User: What surface of Urechis hemoglobin F-I does this 66-residue minibinder cover?
Target: MGLTTAQIKAIQDHWFLNIKGCLQAAADSIFFKYLTAYPGDLAFFHKFSSVPLYGLRSNPAYKAQTLTVINYLDKVVDALGGNAGALMKAKVPSHDAMGITPKHFGQLLKLVGGVFQEEFSADPTTVAAWGDAAGVLVAAMK
Starting binder: MSLPELRVEAAELRKLLREMIATGRASDEEIDFYKDKLRETDAQIDALSAAEAAARGEDYDNWTPQ

A model of the two together, with the target as the first chain:
């Protein structure tokens, strides 16, 4: 159903020590992995939809977009075990108007654990917790 | 303190905490003390970052693609 206390603690402890001080880098890596896996979704991002993948990480509009996303995700992580689902649901109307669905959010969120494992020192418990968190957060959006 | 100064302090606190945890030499109470200091510093960074974005007419956390 929801996340366990241990899963929430694993996500929040890792975030506090490893992600919160590196928000821009983490956001850039998550989005780069997402857009590499789903290159057609670049079209949603009008300010950089013409930028080739190899140019994204140096593109100012890309970096501005990824930073705003992880700043919101920071609030969601803080609200795990509380109103994190409501925070995710609040983003549905503006994204639905663009054709961005909870499925797209799920595709992004399912990549987070792997990025954190590869680049941000996440242990297997934290990675598994993110896998479950992706499902819980997307379910709240439906 | 200014936003650059706060960011340096937060980075130093994170470096210290990682070292204390990795070596196992610090007490739980000492680790908690520095975690609390870091939480306070992060909160100030968050508040100033949001205020700077608002001063530019921007939302700090506008997830929706522009």
């Amino acid at each position: 159903m929801g996340l366990t206390t241990a899963q929430i603690k694993a996500i929040q402890d890792h975030w506090f020590l490893n992600i919160k001080g590196c928000l821009q880098a983490a956001a850039d890596s998550i989005f780069f992995k997402y857009l590499t896996a789903y290159p057609g979704d670049l079209a949603f991002f009008h300010k950089f939809s013409s930028v080739p993948l190899y140019g994204l990480r140096s593109n100012p509009a890309y970096k501005a977009q990824t930073l705003t996303v992880i700043n919101y995700l920071d609030k969601v992580v803080d609200a795990l075990g509380g109103n994190a689902g409501a925070l995710m649901k609040a983003k549905v109307p503006s994204h639905d108007a663009m054709g961005i669905t909870p499925k797209h959010f799920g595709q992004l969120l399912k990549l987070v654990g792997g990025v954190f494992q590869e680049e941000f020192s996440a242990d297997p418990t934290t990675v598994a917790a993110w896998g479950d968190a992706a499902g819980v957060l997307v379910a709240a959006m439906k | 303190m200014s936003l650059p100064e706060l960011r340096v302090e937060a980075a130093e606190l994170r470096k210290l905490l990682r070292e204390m945890i990795a070596t196992g030499r610090a007490s739980d109470e000492e680790i908690d003390f520095y975690k609390d200091k870091l939480r306070e510093t992060d909160a100030q960074i968050d508040a100033l970052s949001a205020a700077e974005a608002a001063a530019r007419g921007e939302d700090y956390d506008n997830w929706t693609p522009q």

Model: It covers two patches. The binder's helices lie against the target's stretch from Phe16 to Gly21, while its C-terminal loop runs past the target's Asn71 and Lys75 toward His95 and Phe45. All structures and binding effects here are computed, not measured. Each step is compared with the template, the best design so far.

User: Is the L17N variant predicted to bind worse than the template?

Model: Yes, worse. Leu17, on the binder's first helix, rests against the target's own Leu17. With asparagine, no reliable pose emerges. A polar amide is probably a poor partner for that leucine.

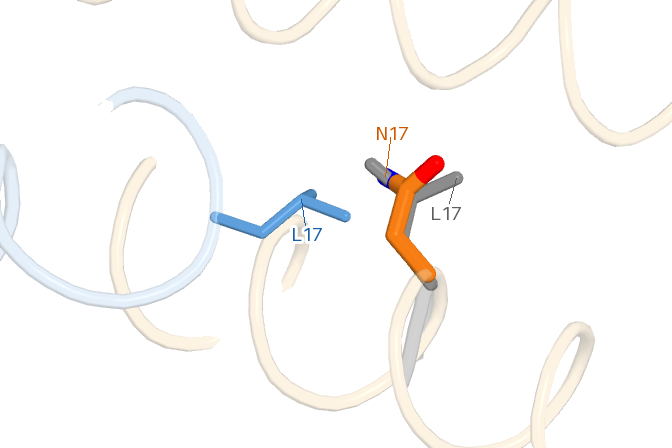
L17N beside target Leu17, with the old side chain gray, the new one orange and target residues blue. The close-ups each come from a single predicted structure, whose polar contacts are dashed; the description keeps to bonds found in a majority of the models.

User: Is predicted binding better after D42Q, or not?

Model: Not better; about unchanged. Asp42, on the second helix, lies against the target's Lys20. Glutamine keeps that contact and reaches target Phe16, though binder Lys35 loses touch with that ring. The negative charge seems dispensable, and the template keeps Asp42.

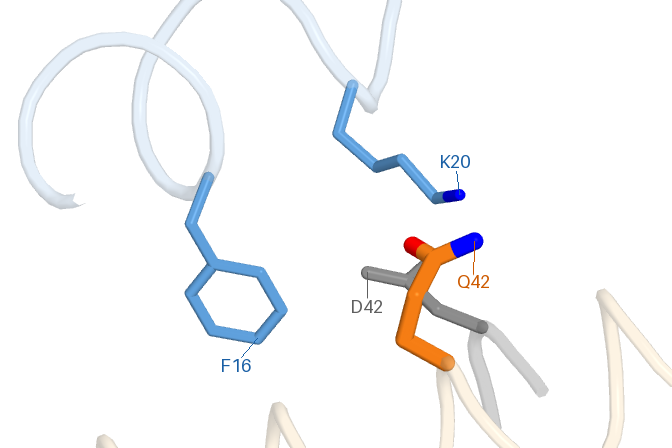
D42Q with target Phe16 and Lys20.

User: Characterise the effect of D61H on binding.

Model: Unfavourable: modelled binding suffers. Asp61, in the binder's loop, touches the target's Asn71 and Tyr72 and forms a salt bridge with Lys75. Histidine still touches these residues but lacks the negative charge, so the lost bridge is the likely cost.

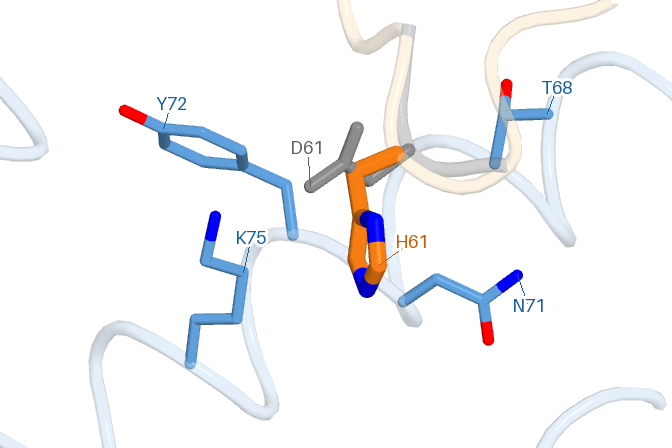
D61H among target Thr68, Asn71, Tyr72 and Lys75.

User: With D42E, does the binder become less sticky toward the target?

Model: Yes, less sticky in the prediction. Glutamate might seem a good match for the target's Lys20, which Asp42 touches, yet its placement is uncertain. The similarly long glutamine is tolerated, so perhaps the trouble is carrying a charge farther out.

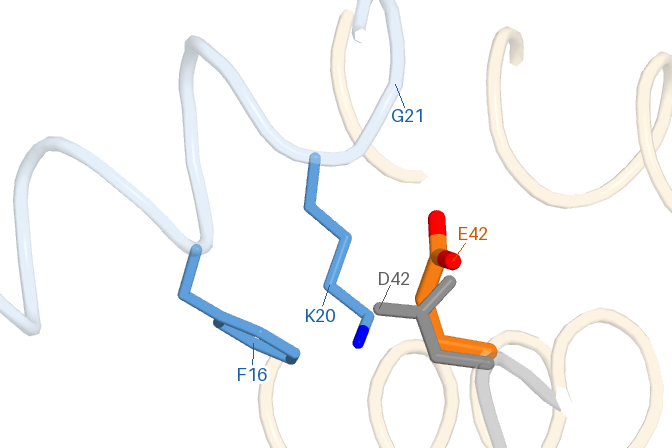
D42E near target Phe16, Lys20 and Gly21.

User: Is I21H expected to bind worse than the template?

Model: Yes, worse. Ile21, on the first helix, only grazes the target's Leu17, and histidine makes no lasting contact. So small a change explains little, though isoleucine may also help the binder's helices pack together.

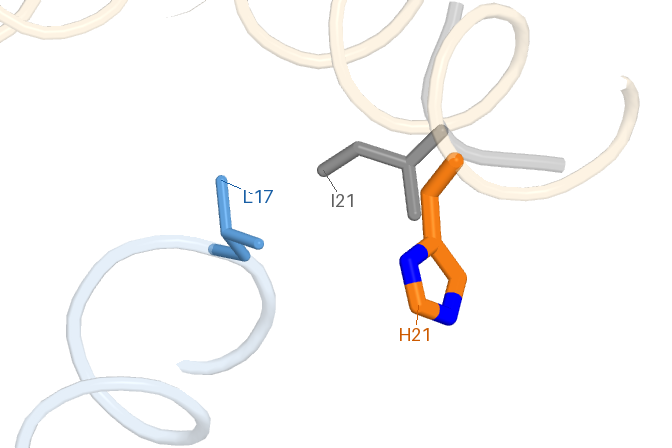
I21H near target Leu17.

User: Is binding better after R39T+D61E+P65L, or not?

Model: No, it is predicted to be far worse. In the template, Arg39 lies on the target's Phe16, Asp61 pairs with Lys75, and Pro65 nestles against Phe45, Met98 and Ile100. The variant has no dependable pose, and with both patches altered, no single mutation can be blamed.

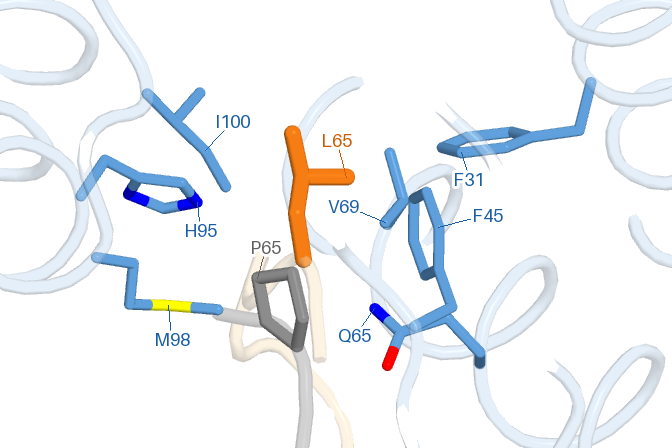
P65L, one of this step's mutations, with target residues including Phe45, Met98 and Ile100.

User: What is the effect of R14H?

Model: Strongly unfavourable: computed binding drops sharply. Arg14, on the first helix, hydrogen-bonds to the backbone of the target's Phe16 and lies along Lys20 and Gly21. With histidine, the docking becomes uncertain. A short ring presumably cannot match arginine's reach.

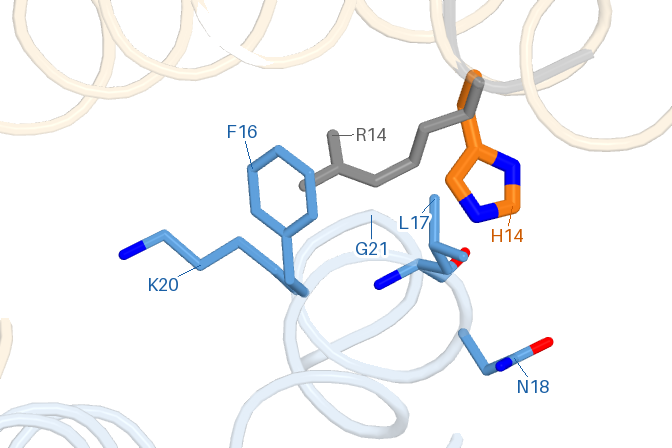
R14H, laid onto the earlier design's pose, with target Phe16, Lys20 and Gly21.

User: Does R14Y+K35F+W63L make the binder less sticky?

Model: Yes, far less by prediction. Besides replacing Arg14, it changes Lys35, which touches the target's Phe16, and Trp63, which sits among the target's Val69, Tyr72, Met88, Lys91, His95 and Phe105. No trustworthy complex results. Leucine would probably underfill that largely hydrophobic pocket, but this step cannot separate the causes.

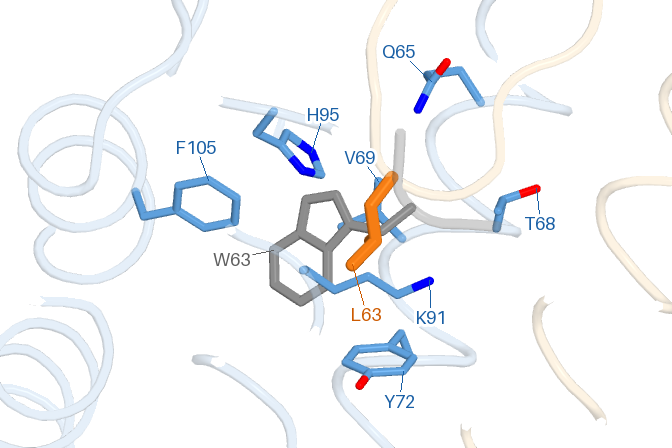
W63L, one of this step's mutations, with target residues including Val69, Tyr72, His95 and Phe105.

User: Is the K35R variant worse at binding than the template?

Model: No, they are predicted to be comparable. At this second-helix position, lysine and arginine both lean on the target's Phe16, and either long, positive side chain appears to serve. Lys35 stays.

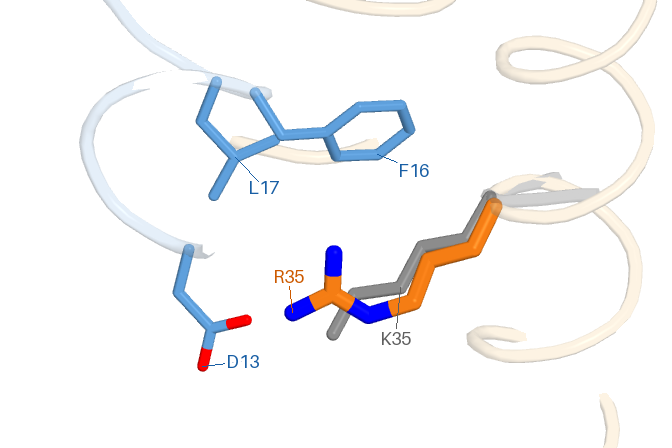
K35R near target Asp13, Phe16 and Leu17.

User: Is binding better after A50R, or not?

Model: Better, yes, as modelled. Ala50, on the second helix, has no stable contact with the target, and arginine just brushes the target's Lys75. That hardly explains the gain. Arginine may instead offset nearby negative charge, such as the binder's Asp46 and the target's Asp74. A50R joins the template.

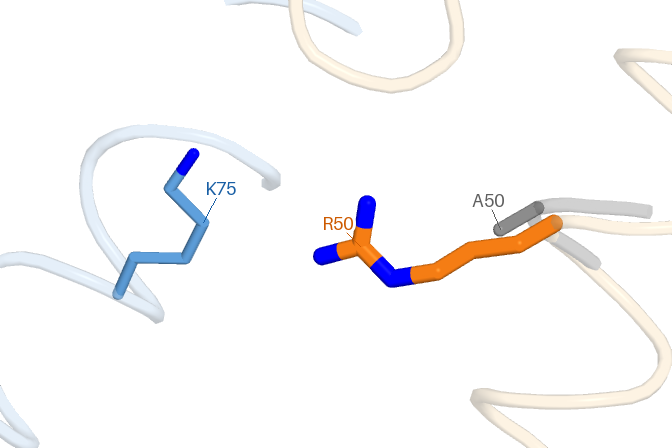
A50R near target Lys75.

User: Characterise the effect of R14Q.

Model: Very unfavourable: predicted binding suffers badly. Glutamine hydrogen-bonds to the backbone of the target's Phe16, Leu17 and Gly21, but packs against Leu17 and Asn18 where arginine lies along Lys20 and Gly21. Given the histidine result too, arginine's length and charge seem to matter more than extra hydrogen bonds.

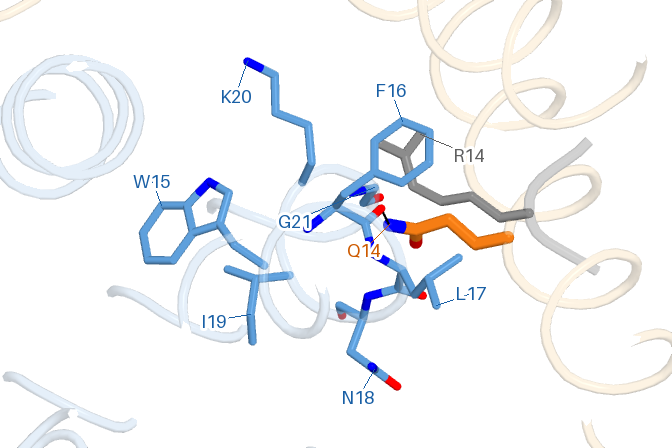
R14Q beside the target stretch from Trp15 to Gly21.

User: With Y60A, does the binder become less sticky?

Model: Yes, it is expected to be much less sticky. Tyr60, in the loop, packs against the target's Asn71 and hydrogen-bonds to it through the binder's backbone. Alanine keeps the bond but loses the packing, and binder Thr64 no longer packs against target Ser94. The ring may steady the whole loop.

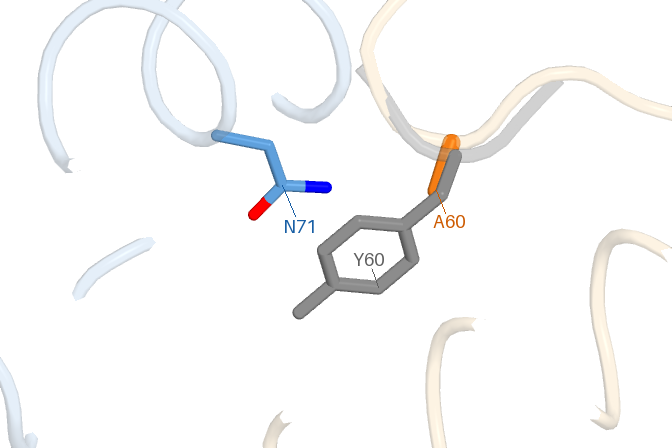
Y60A beside target Asn71.

User: Is R50D predicted to bind worse than the template?

Model: Yes, far worse. Aspartate, like arginine, only skims the target's Lys75, but the binder's Tyr60 and Asp61 both lose contact with target Asn71. Added negative charge may push the acidic loop out of place, which would fit arginine's advantage over alanine.

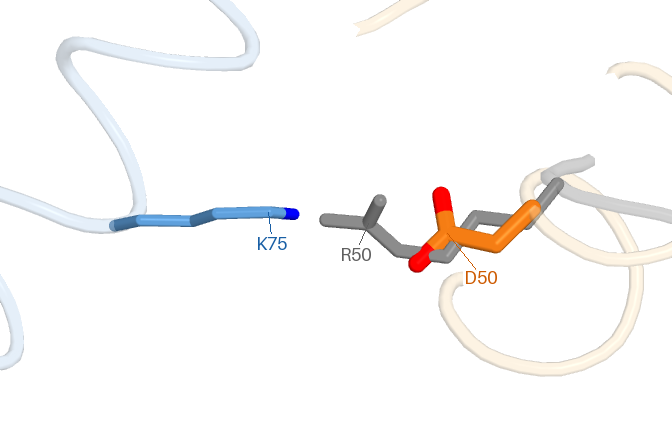
R50D near target Lys75.

User: Is binding better after P65T, or not?

Model: Better, yes, in the prediction. Threonine keeps proline's contacts with the target's Phe45, Met98 and Ile100, adds Phe44 and hydrogen-bonds to His95. The loop also adjusts: binder Asn62 trades a bond to target Thr68 for one to Lys91, and Trp63 reaches target Leu108. A compact side chain with a hydroxyl seems to suit this spot. P65T is carried forward.

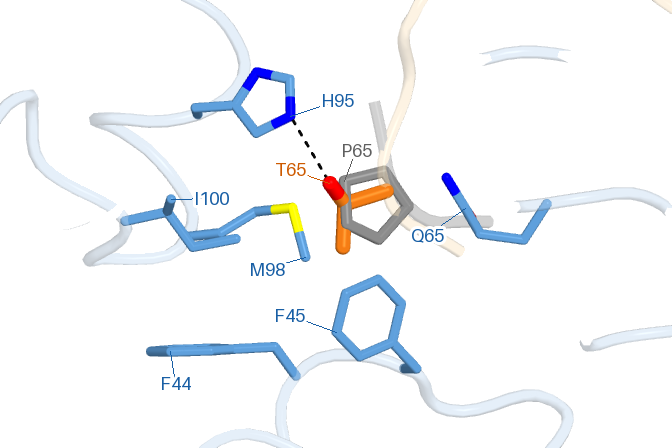
P65T with target residues including Phe44, Phe45, His95, Met98 and Ile100.

User: Characterise the effect of A47E+N62L+T65P.

Model: Favourable: computed binding improves. Position 47, on the second helix, makes no persistent target contact as alanine or glutamate. Leu62 hydrogen-bonds through its backbone to the target's Lys91, which Asn62 also bonds to. Restoring Pro65 gives up the target's Phe44 and His95 contacts at that position. The contacts do not explain the gain, and no mutation can be credited alone. All three enter the template.

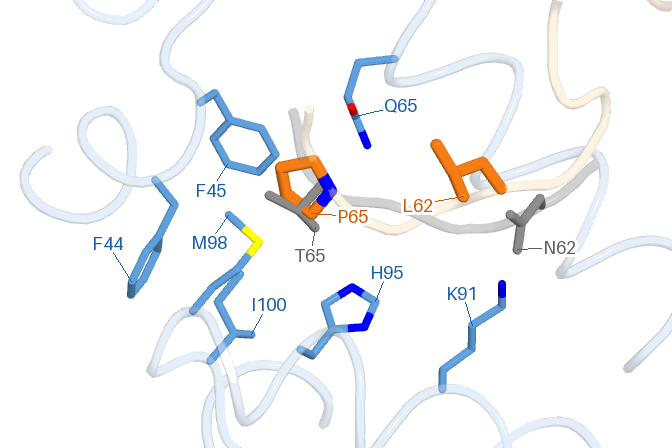
T65P and N62L with target residues including Phe45, Lys91, His95 and Met98.

User: Does L38K leave the binder less sticky?

Model: Yes, much less, as predicted. Leu38, on the second helix, packs against the target's Phe16, and with lysine the model finds no convincing pose. The likely cost is putting a charge into a hydrophobic contact, close to the target's positive Lys20.

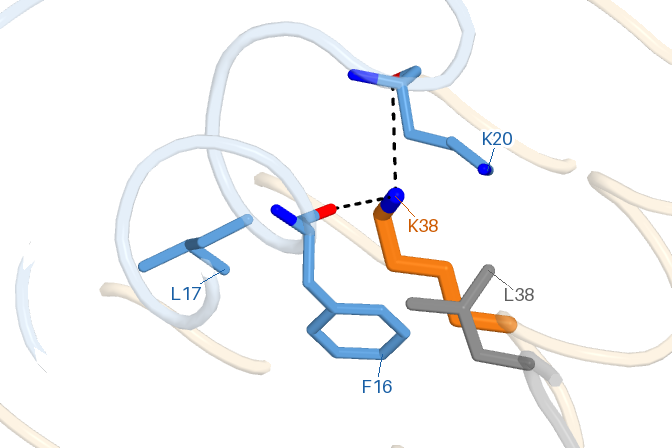
L38K near target Phe16, Leu17 and Lys20.

User: Is the P65H variant worse at binding than the template?

Model: Yes, far worse in the model. Pro65 fits against the target's Phe45, Met98 and Ile100, whereas histidine leaves the binding mode unresolved. Since proline and threonine are both accommodated, the larger ring is probably too bulky.

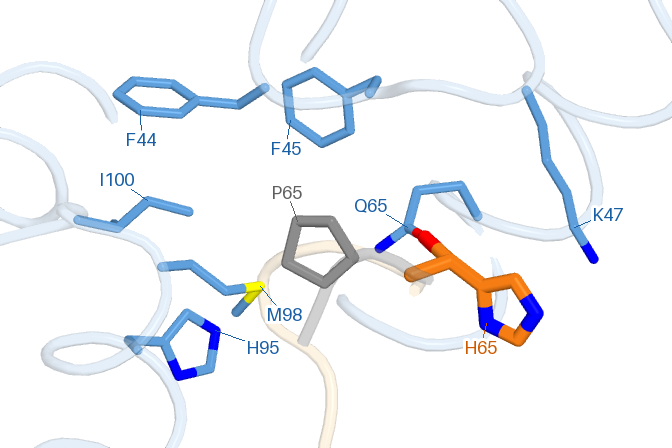
P65H with target residues including Phe45, His95, Met98 and Ile100.

User: Which design comes out best overall?

Model: The one carrying A47E+A50R+N62L relative to the start. It is predicted to bind far better than the starting binder, with a confidently modelled interface.
Final binder: MSLPELRVEAAELRKLLREMIATGRASDEEIDFYKDKLRETDAQIDELSRAEAAARGEDYDLWTPQ

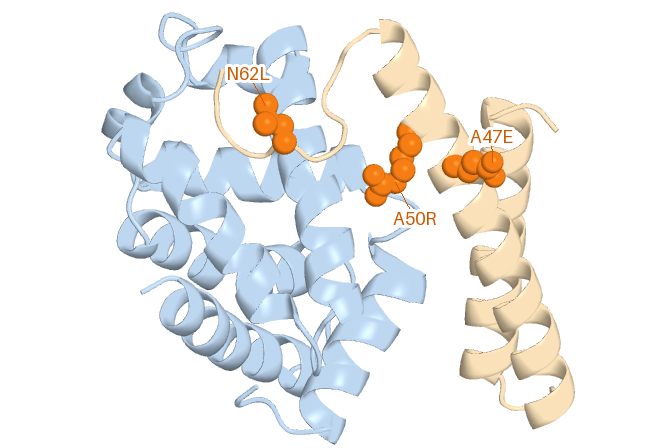
The final complex, with the target pale blue, the binder pale orange and side chains that differ from the start as orange spheres.

User: What does this target want from a binder?

Model: Around the target's Phe16 and Leu17, the predictions favour arginine at binder position 14 and hydrophobic side chains at 17, 21 and 38. Position 35 accepts lysine or arginine, and 42 aspartate or glutamine. At 50, arginine is preferred despite scant contact.

In the loop, they favour tyrosine at 60 against the target's Asn71, aspartate at 61 for its Lys75, and compact proline or threonine at 65. Trp63 fills the pocket by the target's Tyr72 and Phe105, though it is never changed alone, and Glu47 and Leu62 are supported only together with Pro65.

The predictions argue against shorter replacements for Arg14, polar residues in the hydrophobic contacts, glutamate at 42, aspartate at 50, removing the ring at 60 or the charge at 61, and a bulky side chain at 65.